Substitutions in a nanobody against a DUF3024 domain-containing protein

The starting design was a 116-residue nanobody modelled against a DUF3024 domain-containing protein from Actinomycetes. Its CDR loops lay along a target helix, with CDR3 reaching the adjoining strands and the framework covering a target loop. The structures were computed, not measured, so every effect on binding is a prediction too.

Target: MPVIPASTKTSLPQRLRARARANWPQLAAVHVRYQGQFAYVTVELTGGQQLPVMRLRYSGSAHRWSLATYRASNNSYEDQYWFSGTTEEALDFVCDVLISPITDWPHPSTEPSTPEGLVRFPR

Starting nanobody: QLQLVESGGGLVQAGGSLRLSCTASGSASAMGWFRQGPGKEREFVAVILLRSGIIYYVDSVKGRFTISRDNAKNTLYLQMNSLKSEDTAVYYCAALTPGYDAEEYWGKGTRVTVSS

Computed backbone of the complex, before any changes:
Amino acid sequence: MPVIPASTKTSLPQRLRARARANWPQLAAVHVRYQGQFAYVTVELTGGQQLPVMRLRYSGSAHRWSLATYRASNNSYEDQYWFSGTTEEALDFVCDVLISPITDWPHPSTEPSTPEGLVRFPR
Amino acid sequence: QLQLVESGGGLVQAGGSLRLSCTASGSASAMGWFRQGPGKEREFVAVILLRSGIIYYVDSVKGRFTISRDNAKNTLYLQMNSLKSEDTAVYYCAALTPGYDAEEYWGKGTRVTVSS
């Protein structure tokens, strides 16, 4: 069972916070908690509300994590094989799919312009 | 209770093009395409996140396939160009409903056969 390297534990929150600043200005903070091979990600809104969004599973590479999305109805995480990508792309996924619809964020016509990089995934 | 109906599959010669369509009966936060070739597992092809417009493709189709949508018709498209025999598969439309308790819905699929 692979162990998350200390360097990865340092860089992952920095990467997610940079993506949040670039794409999701509604977020005040991104928090990561580690347990075994898992990284649990919670976002904080500007009003202070903290919302769990995803669990990332380390499989031996800093470039490839499995995604599970948070389900509020049973306080659990559901694996999402839909998703294949970087941790930054996972943040985009959960913010768009889970958080944006339930937080009464600005209507799509009033959201900040999507940076050009959001329509191209790194690969 | 989201229904997805695919269309546009068929037989096409290598190098040719097809456009697949998927009409959704209700609201989705993400829609995408998956495919399953003979004897293979279902694989991801493309997804669009409908609120942000973010699009992701599997590497093997980048530059050849384009996902797009028509909001007025609640319809997702997959324009497939420069088709290869390896693109032969049943193509499935899929969608996620909005919010924390997002539910996954699948269409019945549309068959694409690429002949040489």

Numbering runs sequentially along each chain, not by an antibody scheme. Each trial was made from, and compared with, the best design so far, called the baseline.

Trial 1 made Y100T and D101S in CDR3, and predicted binding was far weaker. Binder Tyr100 had nestled among target Leu51, Tyr70, Ala72, Leu98, Ile99 and Ile102, while binder Asp101 hydrogen-bonded to target Ala72 and Ser73. The variant had no reliable placement, perhaps because the shorter side chains fell short of these partners.

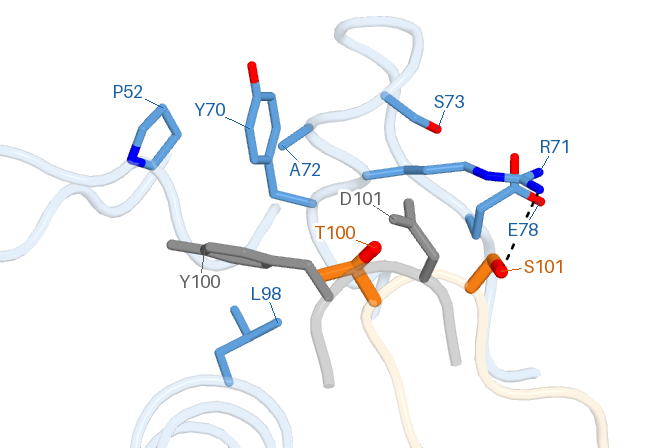
Y100T and D101S near target Tyr70, Ala72 and Ser73, with old side chains gray, new ones orange and target residues blue. Each close-up shows one of several predicted models, with close polar atoms joined by dashes; the text follows the consensus of the predictions, so the two can differ.

Trial 2, I55L with Y100V, ranked lower. Binder position 55 made no lasting contact either way. Of the tyrosine's partners, binder Val100 kept only target Ile102, and in the shifted pose binder Arg51 lost its hydrogen bond to target Ser100. Valine was probably too small for this largely hydrophobic pocket.

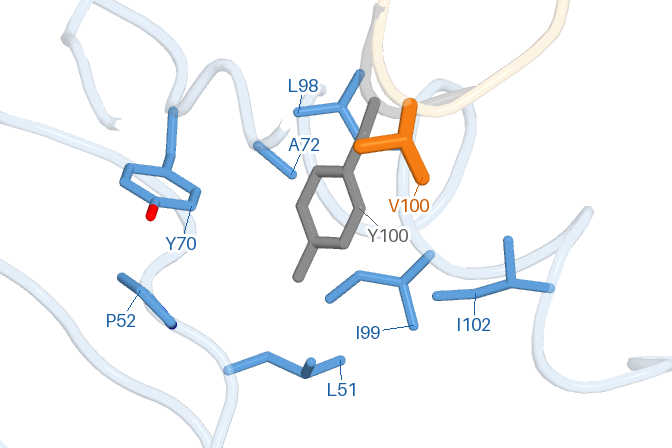
Y100V among target Leu51, Tyr70, Leu98 and Ile102.

Trial 3 paired R51N with Y100G and came out far behind in the prediction. Binder Arg51, in CDR2, had rested against target Ser100 and Pro101. Asparagine has less reach and glycine offers nothing to fill the tyrosine's pocket, which may explain why no dependable pose emerged.

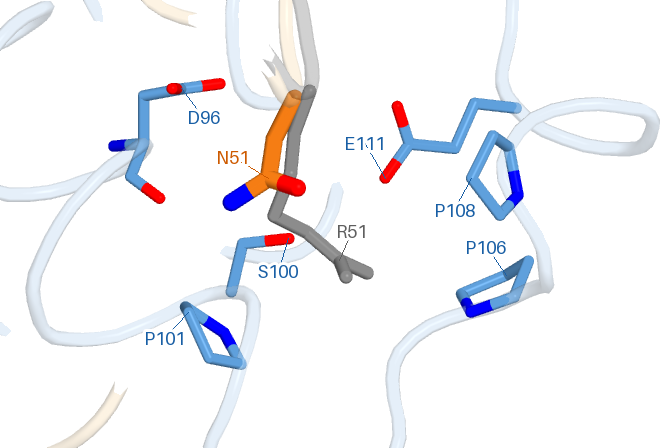
R51N laid onto the earlier pose, near target Asp96, Ser100 and Pro101.

Trial 4 combined V47E, L49V and S52Y for a predicted loss. The nanobody sat differently, with its framework position 47 trading target Trp82 for Arg120. Binder Val49 retained target Phe93 but not Asp96, and binder Tyr52 leaned on that aspartate without serine's hydrogen bonds. A carboxylate plausibly suited the tryptophan surface poorly.

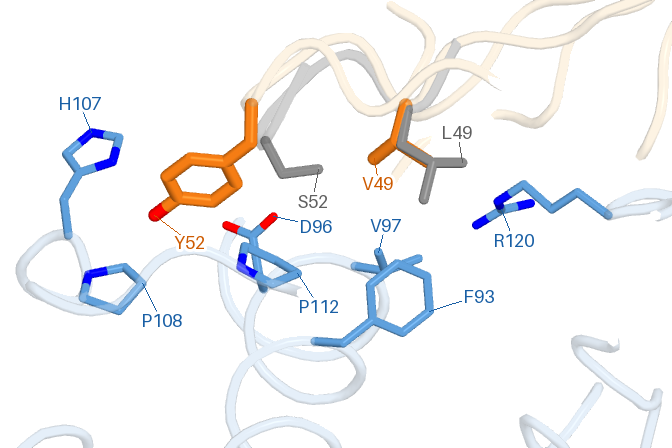
S52Y and L49V near target Phe93 and Asp96, with the old binder laid onto the new pose.

Trial 5 introduced R51D and E103Q and ranked far lower. Binder Glu103, in CDR3, had formed a salt bridge with target Arg71, which neutral glutamine cannot do, and binder Asp51 may have been repelled by target Asp96. The pose was too uncertain to check either idea.

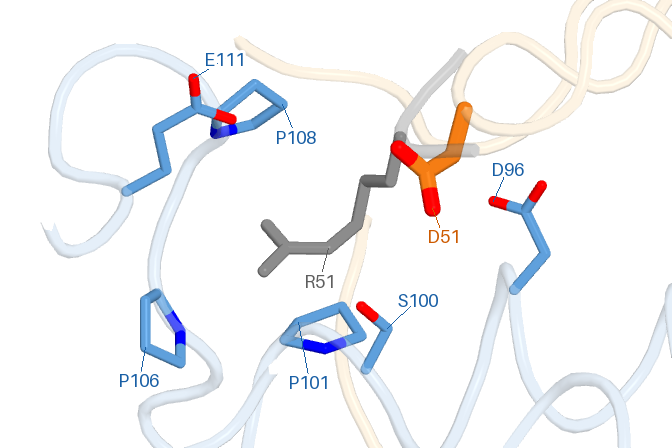
R51D near target Asp96, Ser100 and Pro101.

In trial 6, L49H and I55L weakened predicted binding. Binder His49, at the edge of CDR2, kept leucine's contacts with target Phe93 and Asp96 and added a hydrogen bond to the latter. However, the pose shifted and binder Ser52 lost its backbone bond to the same aspartate, possibly a poor exchange. Binder position 55 stayed unengaged.

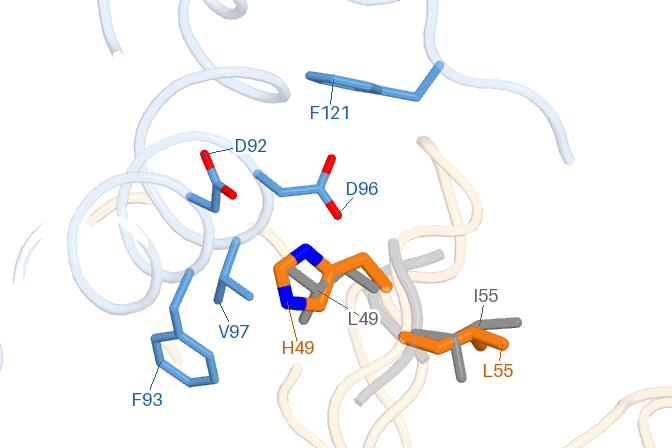
L49H and I55L with target Asp92, Phe93 and Asp96.

Trial 7, G99M plus D101H, gave a large predicted loss. Binder Gly99 had bonded backbone to backbone with target Val97, a close approach that may leave little room for a side chain. Histidine also replaced the aspartate that held target Ser73. No trustworthy pose remained.

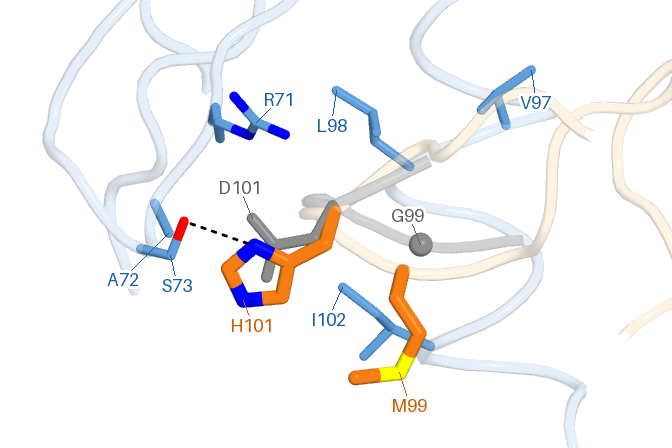
G99M and D101H near target Arg71, Ser73 and Val97.

Trial 8 made G99A and Y100K, which ranked far lower. The complex could not be modelled with confidence. Even a methyl group might crowd the approach to target Val97, and lysine would bring a charge among the target leucines that had surrounded the aromatic ring.

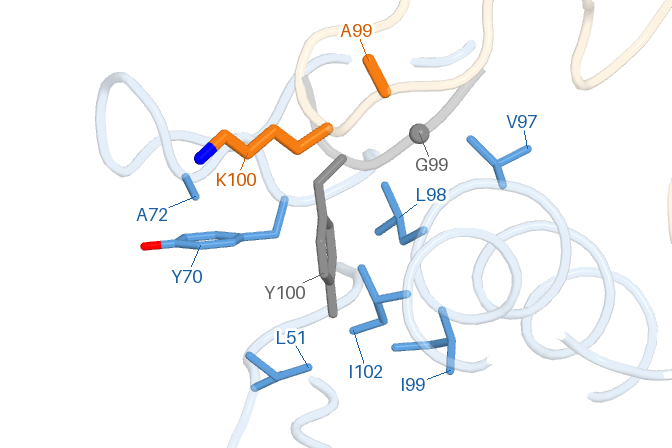
Y100K and G99A with target Leu51, Tyr70, Val97 and Leu98.

With R51E, P98G and G99V in trial 9, predicted binding was much weaker. Binder Arg51 and Pro98 had both touched target Pro101, and the variant found no clear placement. Charge reversal, a looser CDR3 and crowding near target Val97 could each have contributed.

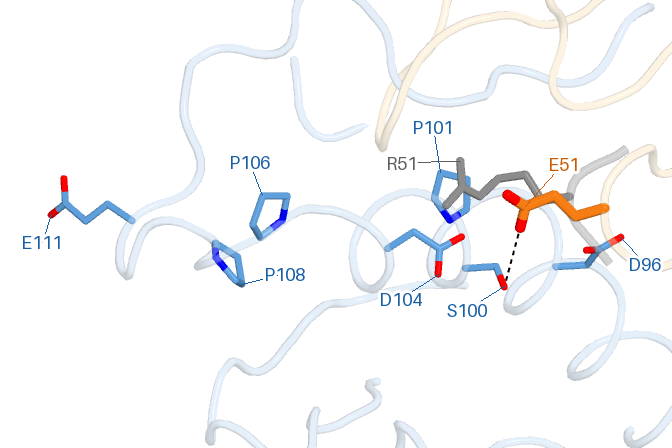
R51E near target Asp96, Ser100, Pro101 and Asp104.

Trial 10 joined S29I to A102G and fell far behind in the prediction. Binder Ser29, in CDR1, had touched target Val97, and the backbone of binder Ala102 had bonded to target Arg71. Added bulk or a more flexible loop might be responsible, but there was no reliable pose to inspect.

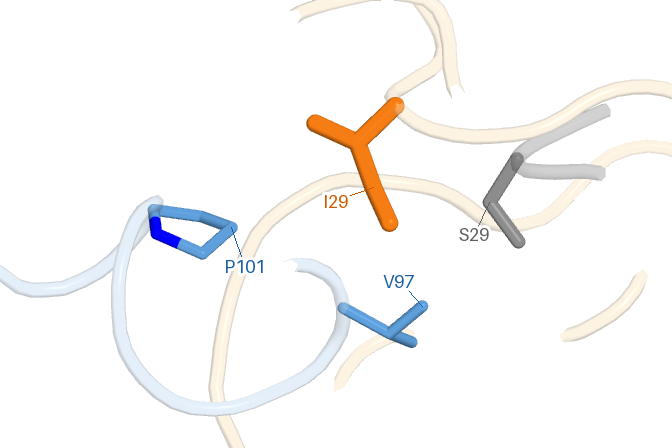
S29I beside target Val97 and Pro101.

Trial 11, A95W with T97L, ranked lower. Neither original residue, both early in CDR3, had consistently touched the target, and the variant's placement was uncertain, so the contacts did not explain this result.

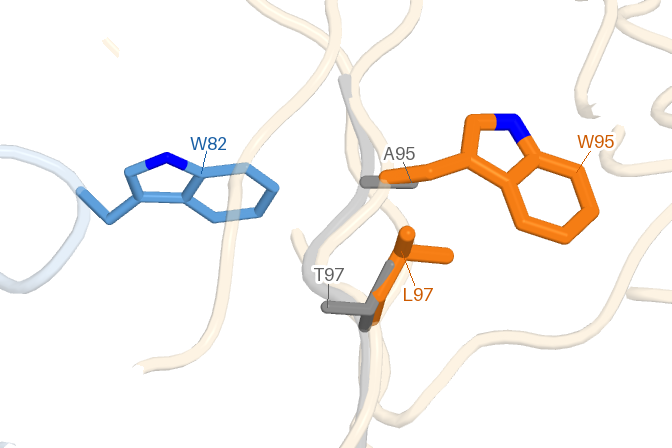
T97L and A95W laid onto the earlier pose, with target Trp82.

Trial 12 made L50I, I55T and E104L and ranked higher, so all three entered the baseline. Binder Leu104, late in CDR3, lay against target Trp82, whereas glutamate had lacked a steady partner. Binder position 50 still only grazed target Asp96, and binder position 55 stayed clear. Binder Leu96 gained contact with target Gln80, and binder Asp101 a salt bridge with target Arg71, although binder Arg51 and Ala102 lost hydrogen bonds. Covering the tryptophan may have helped, but no substitution was tested alone.

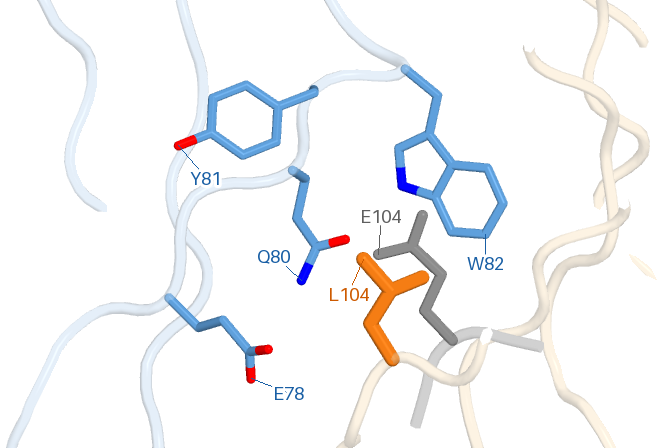
E104L near target Gln80, Tyr81 and Trp82.

Trial 13 tested S29Y and S52L, with weaker predicted binding. Binder Tyr29 spread beyond target Val97 to Asp96 and Pro101, while binder Leu52 swapped a hydrogen bond to target Asp96 for packing against it and Asp92. As the pose shifted, binder Arg51 left target Ser100 and Pro101 for a salt bridge with Asp96. The added bulk may have displaced the loops, and leucine is a poor partner for carboxylates.

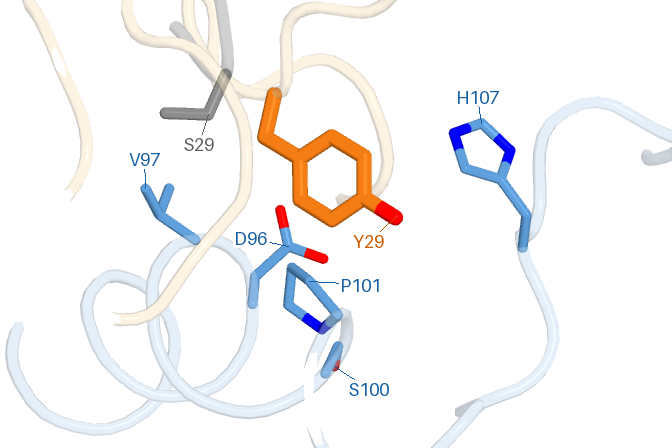
S29Y beside target Asp96, Val97 and Pro101.

Trial 14, S29G with L104R, brought a predicted gain and became the baseline. Binder Gly29 now only brushed target Asp96 and Val97. Binder Arg104 gave up target Trp82 for hydrogen bonds to Gln80 and the Asp79 backbone, and a long, positive side chain plausibly suited this acidic stretch. The pose adjusted, shedding some packing but adding backbone bonds from binder Tyr100 to target Leu98 and from binder Ala102 to target Arg71. Either substitution could have driven the gain.

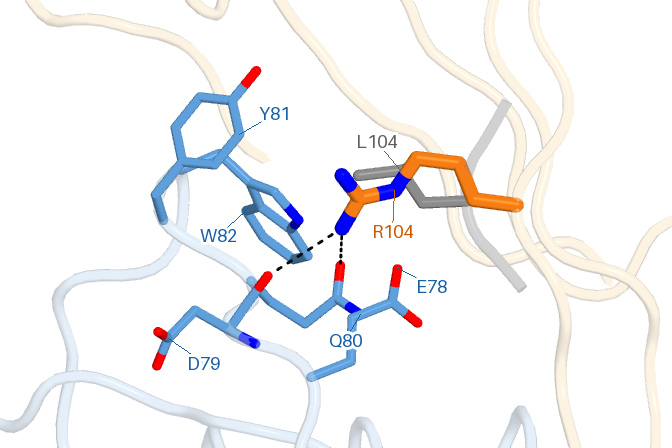
L104R near target Glu78, Asp79, Gln80 and Trp82.

Trial 15 combined S52A, P98I and Y100E and ranked far lower. Binder Ser52 had bonded through its backbone to target Asp96, and binder Pro98 had met target Pro101. No convincing pose survived. Putting a carboxylate in the tyrosine's hydrophobic pocket was a likely cause, though losing proline's rigidity could also have mattered.

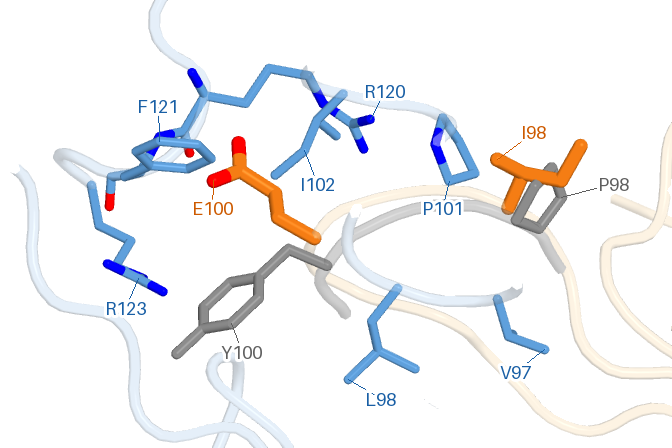
Y100E and P98I laid onto the earlier pose, near target Leu98, Pro101 and Ile102.

Trial 16 paired V47T with S52G and came out ahead in the prediction, so both were kept. Binder Thr47 touched target Trp82 as valine had, and binder Gly52 preserved the backbone bond to target Asp96. In the shifted pose, binder Ile54 reached target His107, and binder Tyr56 moved from target Trp82 to Phe83 and Glu89. Since the substituted positions kept their contacts, the benefit may have come from this repositioning.

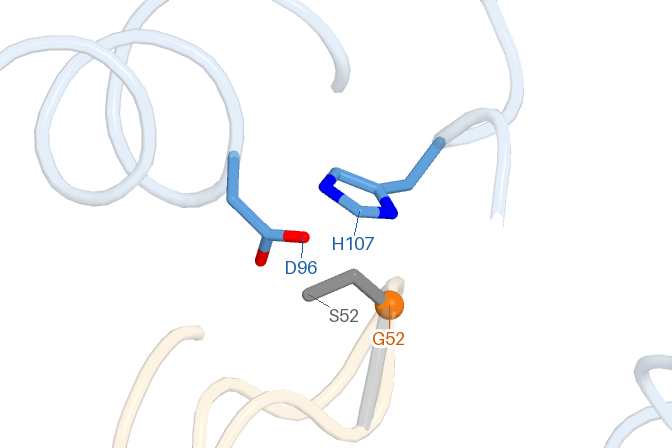
S52G near target Asp96 and His107, with the old binder laid onto the new pose.

The best design came from trial 16 and carried S29G, V47T, L50I, S52G, I55T and E104R relative to the start. It ranked far higher than the starting design, and its interface was predicted with confidence.

Final nanobody: QLQLVESGGGLVQAGGSLRLSCTASGSAGAMGWFRQGPGKEREFVATILIRGGITYYVDSVKGRFTISRDNAKNTLYLQMNSLKSEDTAVYYCAALTPGYDAERYWGKGTRVTVSS

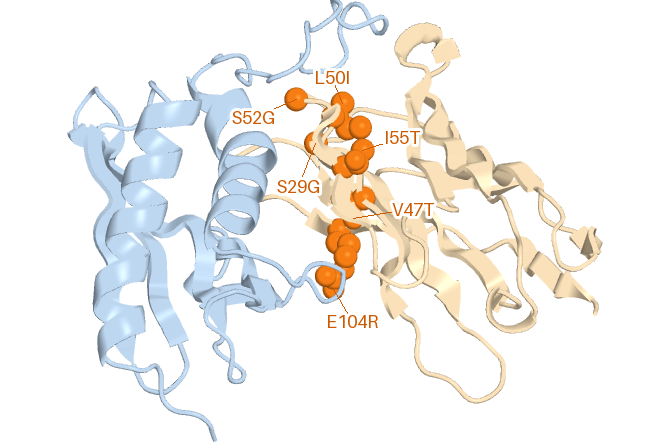
The whole final complex, with the target pale blue, the binder pale orange and side chains that differ from the start as orange spheres.

For this target, the predictions favored a binder whose CDR3 set Pro98 and Gly99 close against the helix and placed the aromatic Tyr100 in the pocket by target Leu51 and Tyr70. They favored acidic residues at binder positions 101 and 103, facing target Arg71, and arginine at 104, which formed a salt bridge with target Glu78 in the final model. Binder Phe34, Phe44, Thr47, Leu49 and Leu96 supplied an uncharged, mostly hydrophobic surface for target Trp82 and Phe93. Binder Arg51 lay over target Ser100 and Pro101, and the best variant had glycine at binder positions 29 and 52.

Because substitutions always came in groups, these preferences remain inferences. On the binder, the predictions argued against replacing Tyr100 or Arg51, enlarging Gly99, removing the acids at 101 or 103, putting a negative charge at 47, or adding bulk at 29 and 52.